# Shaping a minibinder for a CheY-like receiver domain

The starting design is a helical minibinder of 80 residues. It rests its second and third helices against the target, a CheY chemotaxis protein or CheY-like receiver domain from Algoriphagus.

Target sequence: MQILLIEDDLLEQARFSQTLALLHFEIIIIHAEDGQEALDILTTAKTLPNLILLDLNMPRLNGIEFLKKIRTMPNLKLIPVVVFSTSTNLSDINSCYELGIASFIQKPFDHKLYKETVKSLINYWSIRTLHTITPK

Starting design: GELEAARAEIRSVREAIRRRPYRRSTLDRFIDDLFNSRTRIHDVAESGSAGNLGEIQAARRELTAALTELVREYRRAQAQ

Folding the sequences together gives this model.
Amino acid sequence: MQILLIEDDLLEQARFSQTLALLHFEIIIIHAEDGQEALDILTTAKTLPNLILLDLNMPRLNGIEFLKKIRTMPNLKLIPVVVFSTSTNLSDINSCYELGIASFIQKPFDHKLYKETVKSLINYWSIRTLHTITPK
Amino acid sequence: GELEAARAEIRSVREAIRRRPYRRSTLDRFIDDLFNSRTRIHDVAESGSAGNLGEIQAARRELTAALTELVREYRRAQAQ
Repeated sequence: MQILLIEDDLLEQARFSQTLALLHFEIIIIHAEDGQEALDILTTAKTLPNLILLDLNMPRLNGIEFLKKIRTMPNLKLIPVVVFSTSTNLSDINSCYELGIASFIQKPFDHKLYKETVKSLINYWSIRTLHTITPK
Repeated sequence: GELEAARAEIRSVREAIRRRPYRRSTLDRFIDDLFNSRTRIHDVAESGSAGNLGEIQAARRELTAALTELVREYRRAQAQ
């Protein structure tokens, strides 16, 4: 399974990566630090990610603008997007759902709960990915 | 207390990574330890009204430095 993680904070990128490693998940993580880098990756990639994890709290291209862009692109608009963010802004949550995200998950500050949340998220999307990916 | 335990763990990780390079699996455990320490410092800060603000701020600075150093080692290990 291949995940595009859109996260501008390098510490949070490392937190996610080490959490997957400690949980023994065999996941390919592609990192983007902002929405524009994510778009560049998605438009030039030969293999698309199975899932996009999106943090809304970014200083440059915000996550909603990124969502708007990919939803107009025929080859990208069906990729499931899960928002994984500290934001509790109801307006942002509503806007993301109107743009067709699969889920909005609040990123826990507590590290034990963070690991449990990541485990649940990956277990769910790995089951979906297995149903769409035929092993050779 | 909890704050002193967190600061001691942070110091131990910093000393360890400064001493020698480590395998990725060991660096993963160090990152996990430091994020656990971040939770402990946060919980102390929320439970205390203002009594140990200076120690909390010092612990946060130490944690930030340790995480920065450890993430550099983690990225070096990933690139290889």

All structures and effects here are computed rather than measured, and rest on a prediction of the interface.

Binder helix 2 makes most of the contacts. Its Asp28 and Ile31 lie against target Gln18, while its Asp32 forms a hydrogen bond with target His111 and a salt bridge with target Lys115. Its Phe35 meets target Arg15 and His111, and its Arg38, Thr39, His42 and Asp43 face the target loop containing Phe109 and Asp110. From binder helix 3, Leu67 and Val71 touch target Leu11, and Tyr74 touches target Ala14.

Each trial mutates the reference, meaning the best design so far, and is compared with it.

## 1. D32L, N36V and T39L

Are D32L, N36V and T39L likely to hurt the interaction with the target?

Result: Yes, they likely hurt it badly. All three replace polar side chains on helix 2 with hydrophobic ones, and the binder can no longer be placed reliably. Leucine cannot reproduce the bonds from binder Asp32 to target His111 and Lys115, which is a plausible cause, though no mutation is isolated here.

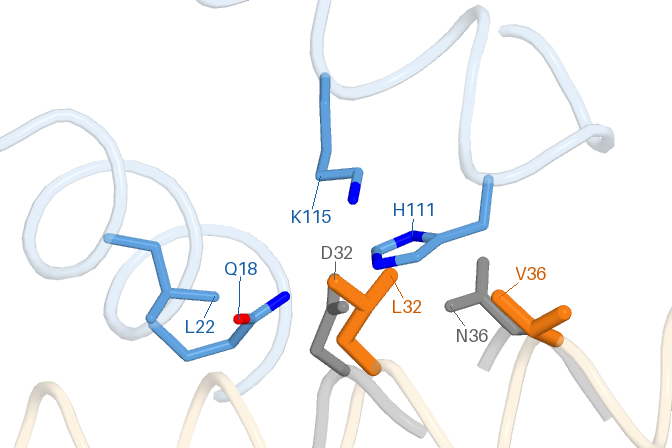
D32L and N36V near target Gln18, His111 and Lys115, with old side chains in gray, new ones in orange and target residues in blue. These views use one predicted model apiece and draw its polar contacts as dashes; the text follows the consensus of the predictions, so the two can differ.

## 2. S12A, R29D and H42R

How would you describe the impact of S12A, R29D and H42R on binding?

Result: Strongly negative, according to the prediction. Binder Ser12 and Arg29 have no lasting target contact in the reference, while binder His42 leans on target Phe109. R29D reverses a charge and might affect helix 2 indirectly, but the variant's placement is uncertain and the contacts do not explain the loss.

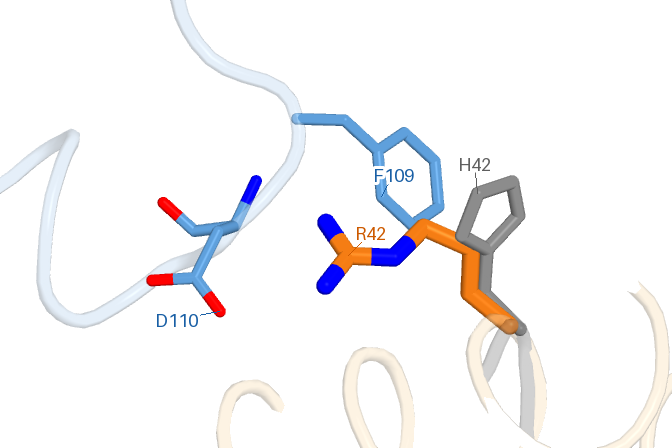
H42R beside target Phe109 and Asp110.

## 3. D32A and F35L

Is the variant with D32A and F35L an improvement over the reference?

Result: No, it is predicted to be a large step backward. Alanine lacks the carboxylate that pairs with target Lys115, and leucine lacks the flat ring that lies against target Arg15 and His111. Either loss, or both, could explain why no convincing complex emerges.

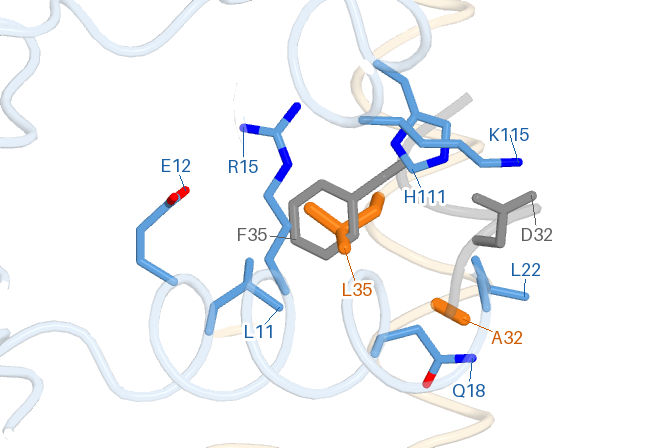
F35L and D32A with target Leu11, Arg15, His111 and Lys115.

## 4. F35W, R38N and L67F

After F35W, R38N and L67F, how well does this binder bind?

Result: It is expected to bind far less well than before. Larger side chains replace binder Phe35, next to target Arg15 and His111, and binder Leu67, next to target Leu11. Meanwhile, a short amide replaces the arginine that reaches target Phe109. Crowding and lost reach are both possible, but the modelled arrangement is too uncertain to tell.

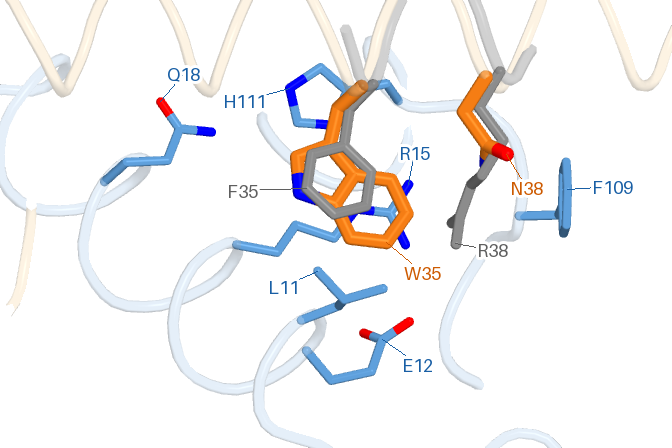
F35W and R38N among target Glu12, Arg15, Phe109 and His111.

## 5. T39Y

With T39Y, would you call the design a stronger or weaker binder?

Result: Much weaker, as modelled. Binder Thr39 sits against target Asp110 and hydrogen-bonds to the backbone of target His111. Tyrosine also has a hydroxyl, but carries it beyond a large ring that may not fit so near the target's main chain. The variant finds no dependable position.

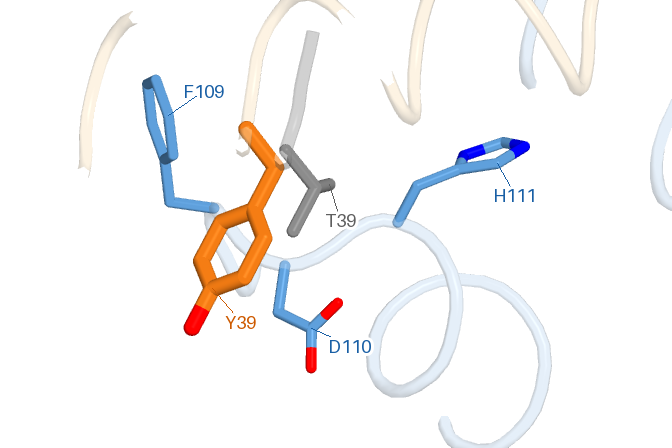
T39Y next to target Phe109, Asp110 and His111.

## 6. D32L, N36S and Y74L

What do D32L, N36S and Y74L do to the strength of the complex?

Result: They are predicted to weaken it greatly. In the reference, binder Asn36 only grazes target His111, and binder Tyr74 covers target Ala14. The variant has no well-defined binding mode. Losing the polar bonds of binder Asp32 is again a suspect, although the other mutations may contribute.

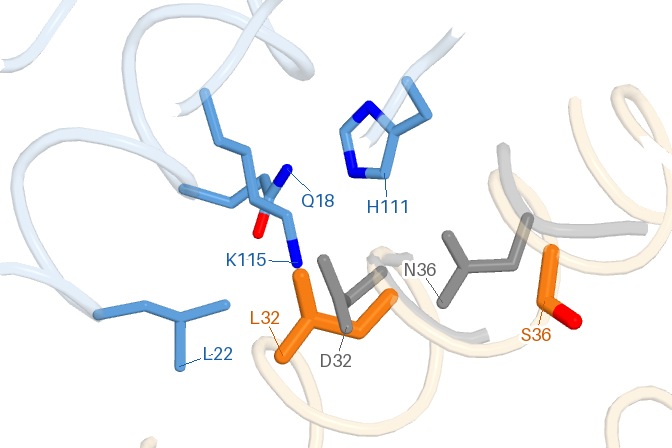
D32L and N36S with target Gln18, Leu22, His111 and Lys115.

## 7. N36Q and H42I

Could you tell me whether N36Q and H42I are likely to hurt the interaction?

Result: Yes, severe harm is predicted. N36Q lengthens an amide at the fringe of target His111, and H42I replaces the ring against target Phe109 with a branched aliphatic group. Isoleucine may suit that aromatic partner poorly, but the two mutations are not separated and the new geometry is unreliable.

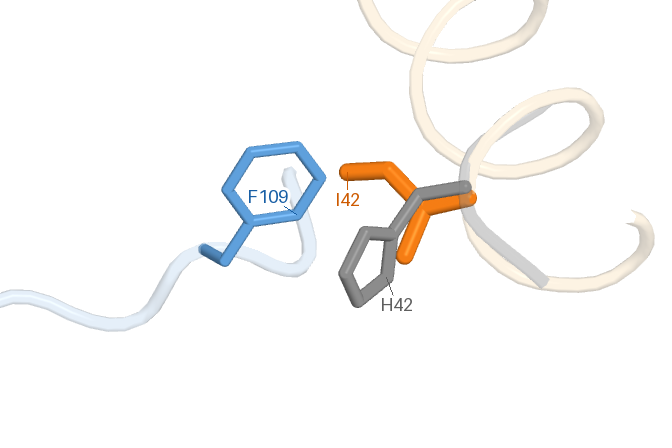
H42I alongside target Phe109.

## 8. D32K

How would you describe the impact of D32K on binding?

Result: Sharply negative in the prediction. The mutation puts a positive charge where binder Asp32 pairs with target Lys115 and bonds to target His111. This alone leaves the binder without a credible placement, which suggests that the acid is an anchor and fits trials 1, 3 and 6.

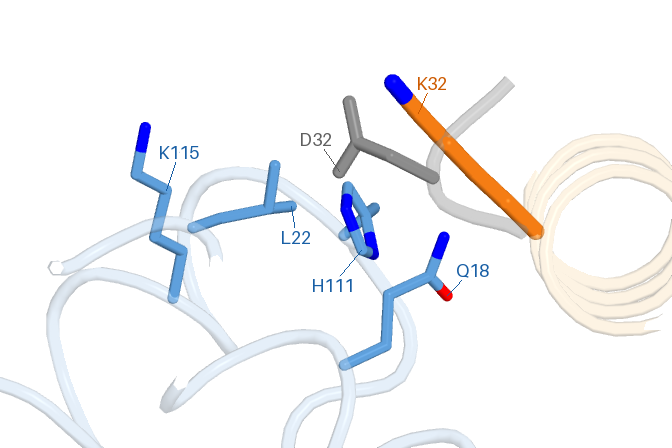
D32K near target Gln18, His111 and Lys115.

## 9. F30W

Is the F30W variant an improvement over the reference for binding the target?

Result: Yes, a predicted improvement, and it replaces the starting design as the reference. Neither phenylalanine nor tryptophan at binder position 30 keeps in contact with the target, although binder Val71 now touches target Ala14. The larger ring may adjust how the binder's helices sit together, so any benefit appears indirect.

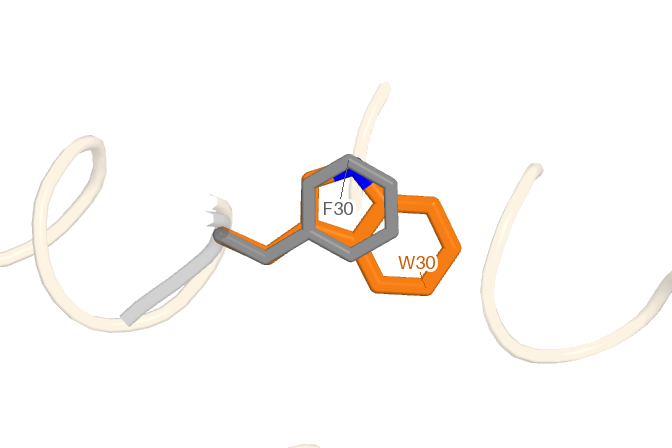
F30W, with no target residue near enough to draw.

## 10. L34Y and H42R

After L34Y and H42R, how well does the design bind?

Result: Better than before, by prediction, and both mutations join the reference. Binder Tyr34 reaches target Leu11, giving that hydrophobic side chain a ring to rest against where leucine makes no regular contact. Binder Arg42 keeps the contact with target Phe109, a reasonable pairing of a cation with an aromatic ring.

Elsewhere, binder Ile31 gains target Ala14 and Arg15, and binder Asp28 gains a backbone hydrogen bond with target Gln18. Binder Asp28 and Asp32 leave target Leu22, and binder Arg38 loses a salt bridge to target Glu12. Neither mutation can take sole credit, but H42R is evidently tolerated here, despite trial 2.

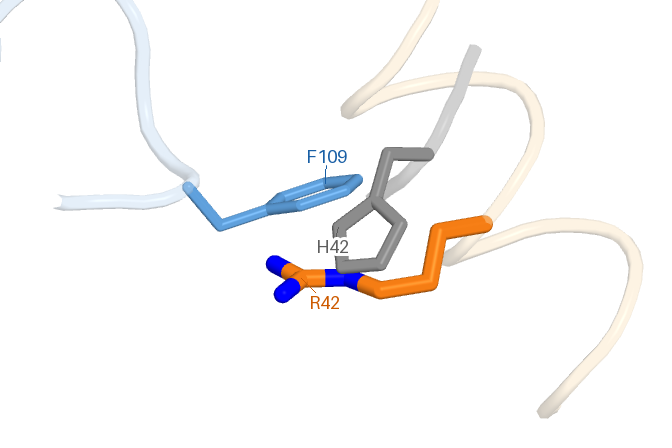
H42R next to target Phe109.

## 11. F35L

Would you call the F35L variant a stronger or weaker binder?

Result: Far weaker, as computed. In the reference, binder Phe35 nestles among target Leu11, Glu12, Arg15 and His111. With leucine, no trustworthy complex appears. This single mutation suggests that the site needs a broad, flat ring to span those neighbours.

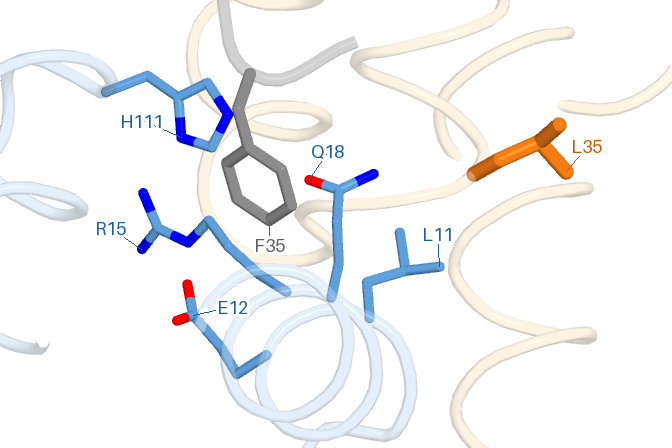
F35L amid target Leu11, Glu12, Arg15 and His111.

## 12. E15A

What does E15A do to the strength of the complex?

Result: Nothing notable is predicted, and the mutation is not kept. Binder position 15 lies on helix 1, where neither glutamate nor alanine consistently engages the target, so removing the charge probably leaves the interface undisturbed.

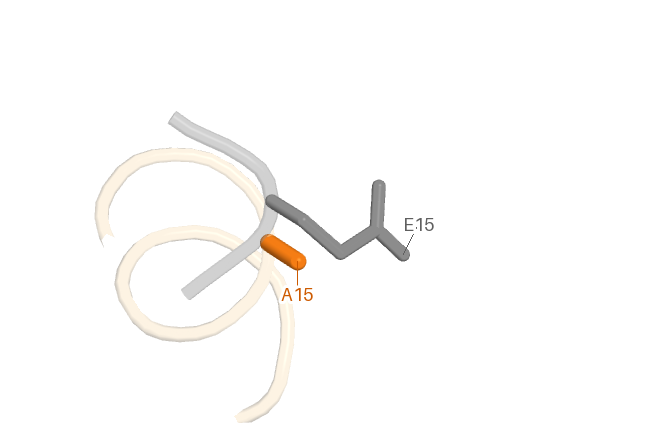
E15A on the binder, with no target residue close enough to show.

## 13. F35D and R72Y

Are F35D and R72Y likely to harm the interaction with the target?

Result: Yes, they likely harm it a great deal. F35D exchanges the binder's central ring for a small charged group, and R72Y alters a helix 3 residue that lies against target Leu10. The binder's position becomes uncertain. Given trial 11, losing the ring could be enough, and the effect of R72Y remains unknown.

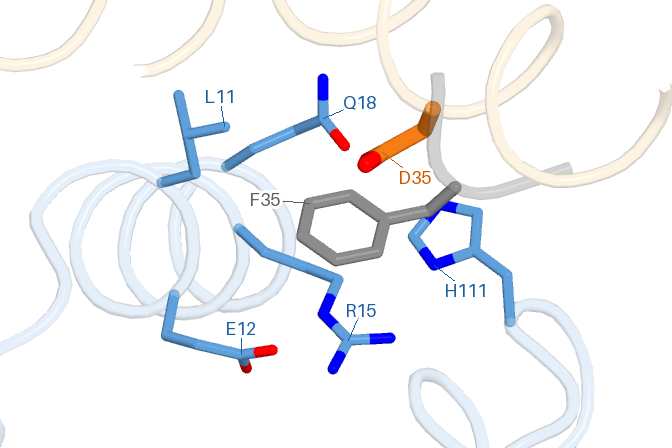
F35D with target Leu11, Glu12, Arg15 and His111.

## 14. R24M, T68L and R75N

How would you describe the combined impact of R24M, T68L and R75N?

Result: It is expected to be very negative. In the reference, binder Arg24 brushes target Ser17 and Ala21, binder Thr68 meets target Leu10, and binder Arg75 hydrogen-bonds to target Gln13. Asparagine may be too short to keep that bond, but with three mutations and no settled arrangement, the cause stays open.

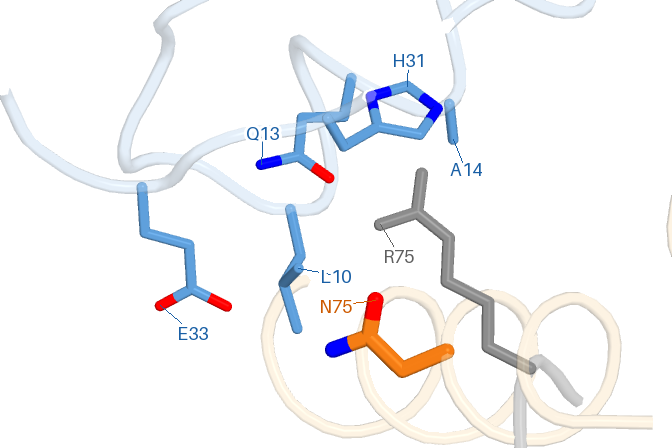
R75N near target Leu10, Gln13, His31 and Glu33.

## 15. R42L

Does R42L improve on the reference for binding the target?

Result: No, the prediction is a long step backward. Binder Arg42 rests on target Phe109, and with leucine the binder cannot be located with confidence. Histidine and arginine both offer flat, polar groups to an aromatic ring. Hydrophobicity alone seems insufficient, which also agrees with the isoleucine variant in trial 7.

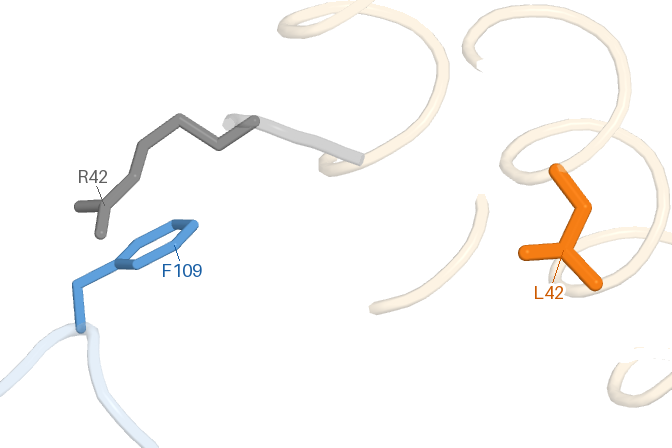
R42L beside target Phe109.

## 16. R24V and R38L

After R24V and R38L, how well does this binder hold the target?

Result: Much less well than before, as modelled. Binder Arg38 lies along target Phe109 and hydrogen-bonds to its backbone, despite the nearby positive charge of target Arg15. Leucine cannot make that bond and only skims the same residue. Binder position 24 loses its faint contacts, and binder Asp28 no longer nestles against target Gln18. The grip on the loop may outweigh the charge repulsion, though R24V could share the blame.

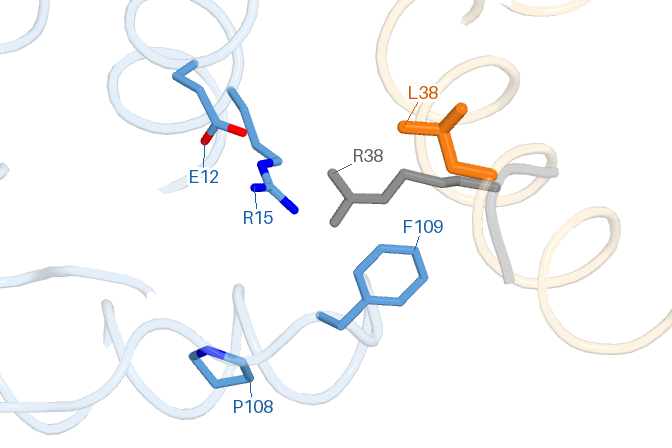
R38L with target Glu12, Arg15, Pro108 and Phe109.

## 17. T39L

With T39L, would you call the binder stronger or weaker?

Result: Neither; predicted binding is comparable, and the reference stays. Binder Thr39 by now only lightly touches target Phe109 and Asp110. Leucine makes fuller contact with target Phe109, and binder Arg38 regains its salt bridge to target Glu12, without a net benefit. This hints that T39L is not the main problem in trial 1, although the surrounding design differs.

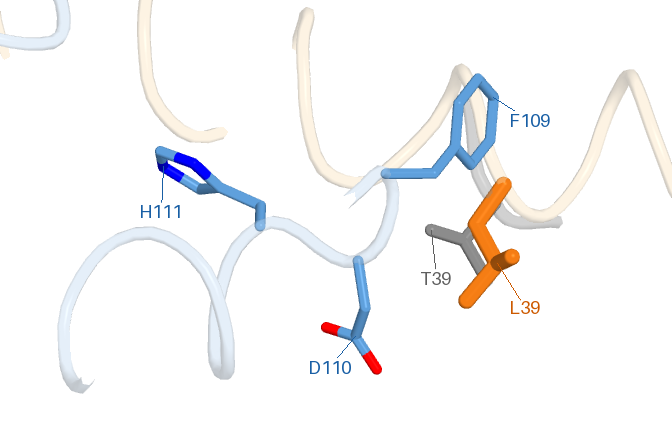
T39L by target Phe109, Asp110 and His111.

## 18. P21Q, D28Y and T39D

What do P21Q, D28Y and T39D do to the strength of the complex?

Result: They strengthen it in the prediction, and all three are carried forward. Binder Tyr28 spreads across target Ser17, Gln18 and Ala21, whereas aspartate meets only the glutamine. Binder Asp39 hydrogen-bonds to the backbone of target His111, although it sits against the like-charged target Asp110. Binder position 21, in a loop, has no lasting contact before or after, and binder Arg75 gains a hydrogen bond and close contact with target His31. The wider coverage and the backbone bond are plausible contributors, but neither is tested alone.

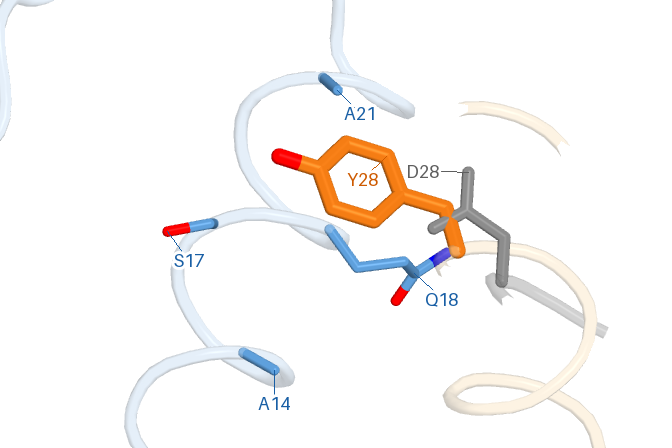
D28Y with target Ala14, Ser17, Gln18 and Ala21.

## What the target wants from a binder

The best design comes from trial 18 and carries P21Q, D28Y, F30W, L34Y, T39D and H42R. It is predicted to bind far better than the start, with a confidently modelled interface.

Final design: GELEAARAEIRSVREAIRRRQYRRSTLYRWIDDYFNSRDRIRDVAESGSAGNLGEIQAARRELTAALTELVREYRRAQAQ

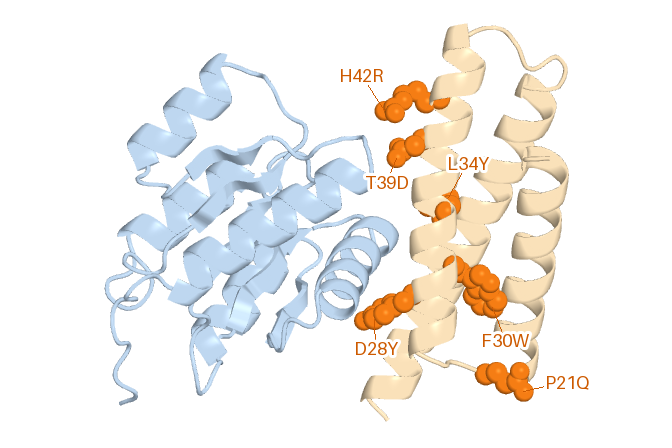
The whole final complex, with the target in pale blue, the binder in pale orange and side chains that differ from the start as orange spheres.

The predictions favor an interface built on binder helix 2. Single mutations give the clearest support to three of its residues: an acid at 32 for target His111 and Lys115, phenylalanine at 35 among target Leu11, Glu12, Arg15 and His111, and arginine over leucine at 42 for target Phe109. Tryptophan at binder position 30 also helps, apparently indirectly.

With less certainty, since the mutations come in groups, the predictions favor tyrosines at binder positions 28 and 34 to cover the target helix, and binder Arg38 and Asp39 to bond to the target backbone. On helix 3, they favor keeping binder Leu67, Thr68, Val71 and Arg72 over the hydrophobic patch of target Leu10, Leu11 and Ala14, with binder Arg75 reaching target Gln13 and His31.

On the binder, the predictions argue against removing or reversing the charge at 32, losing the ring at 35, placing tyrosine at 39, and using aliphatic side chains at 42 or, less certainly, at 38.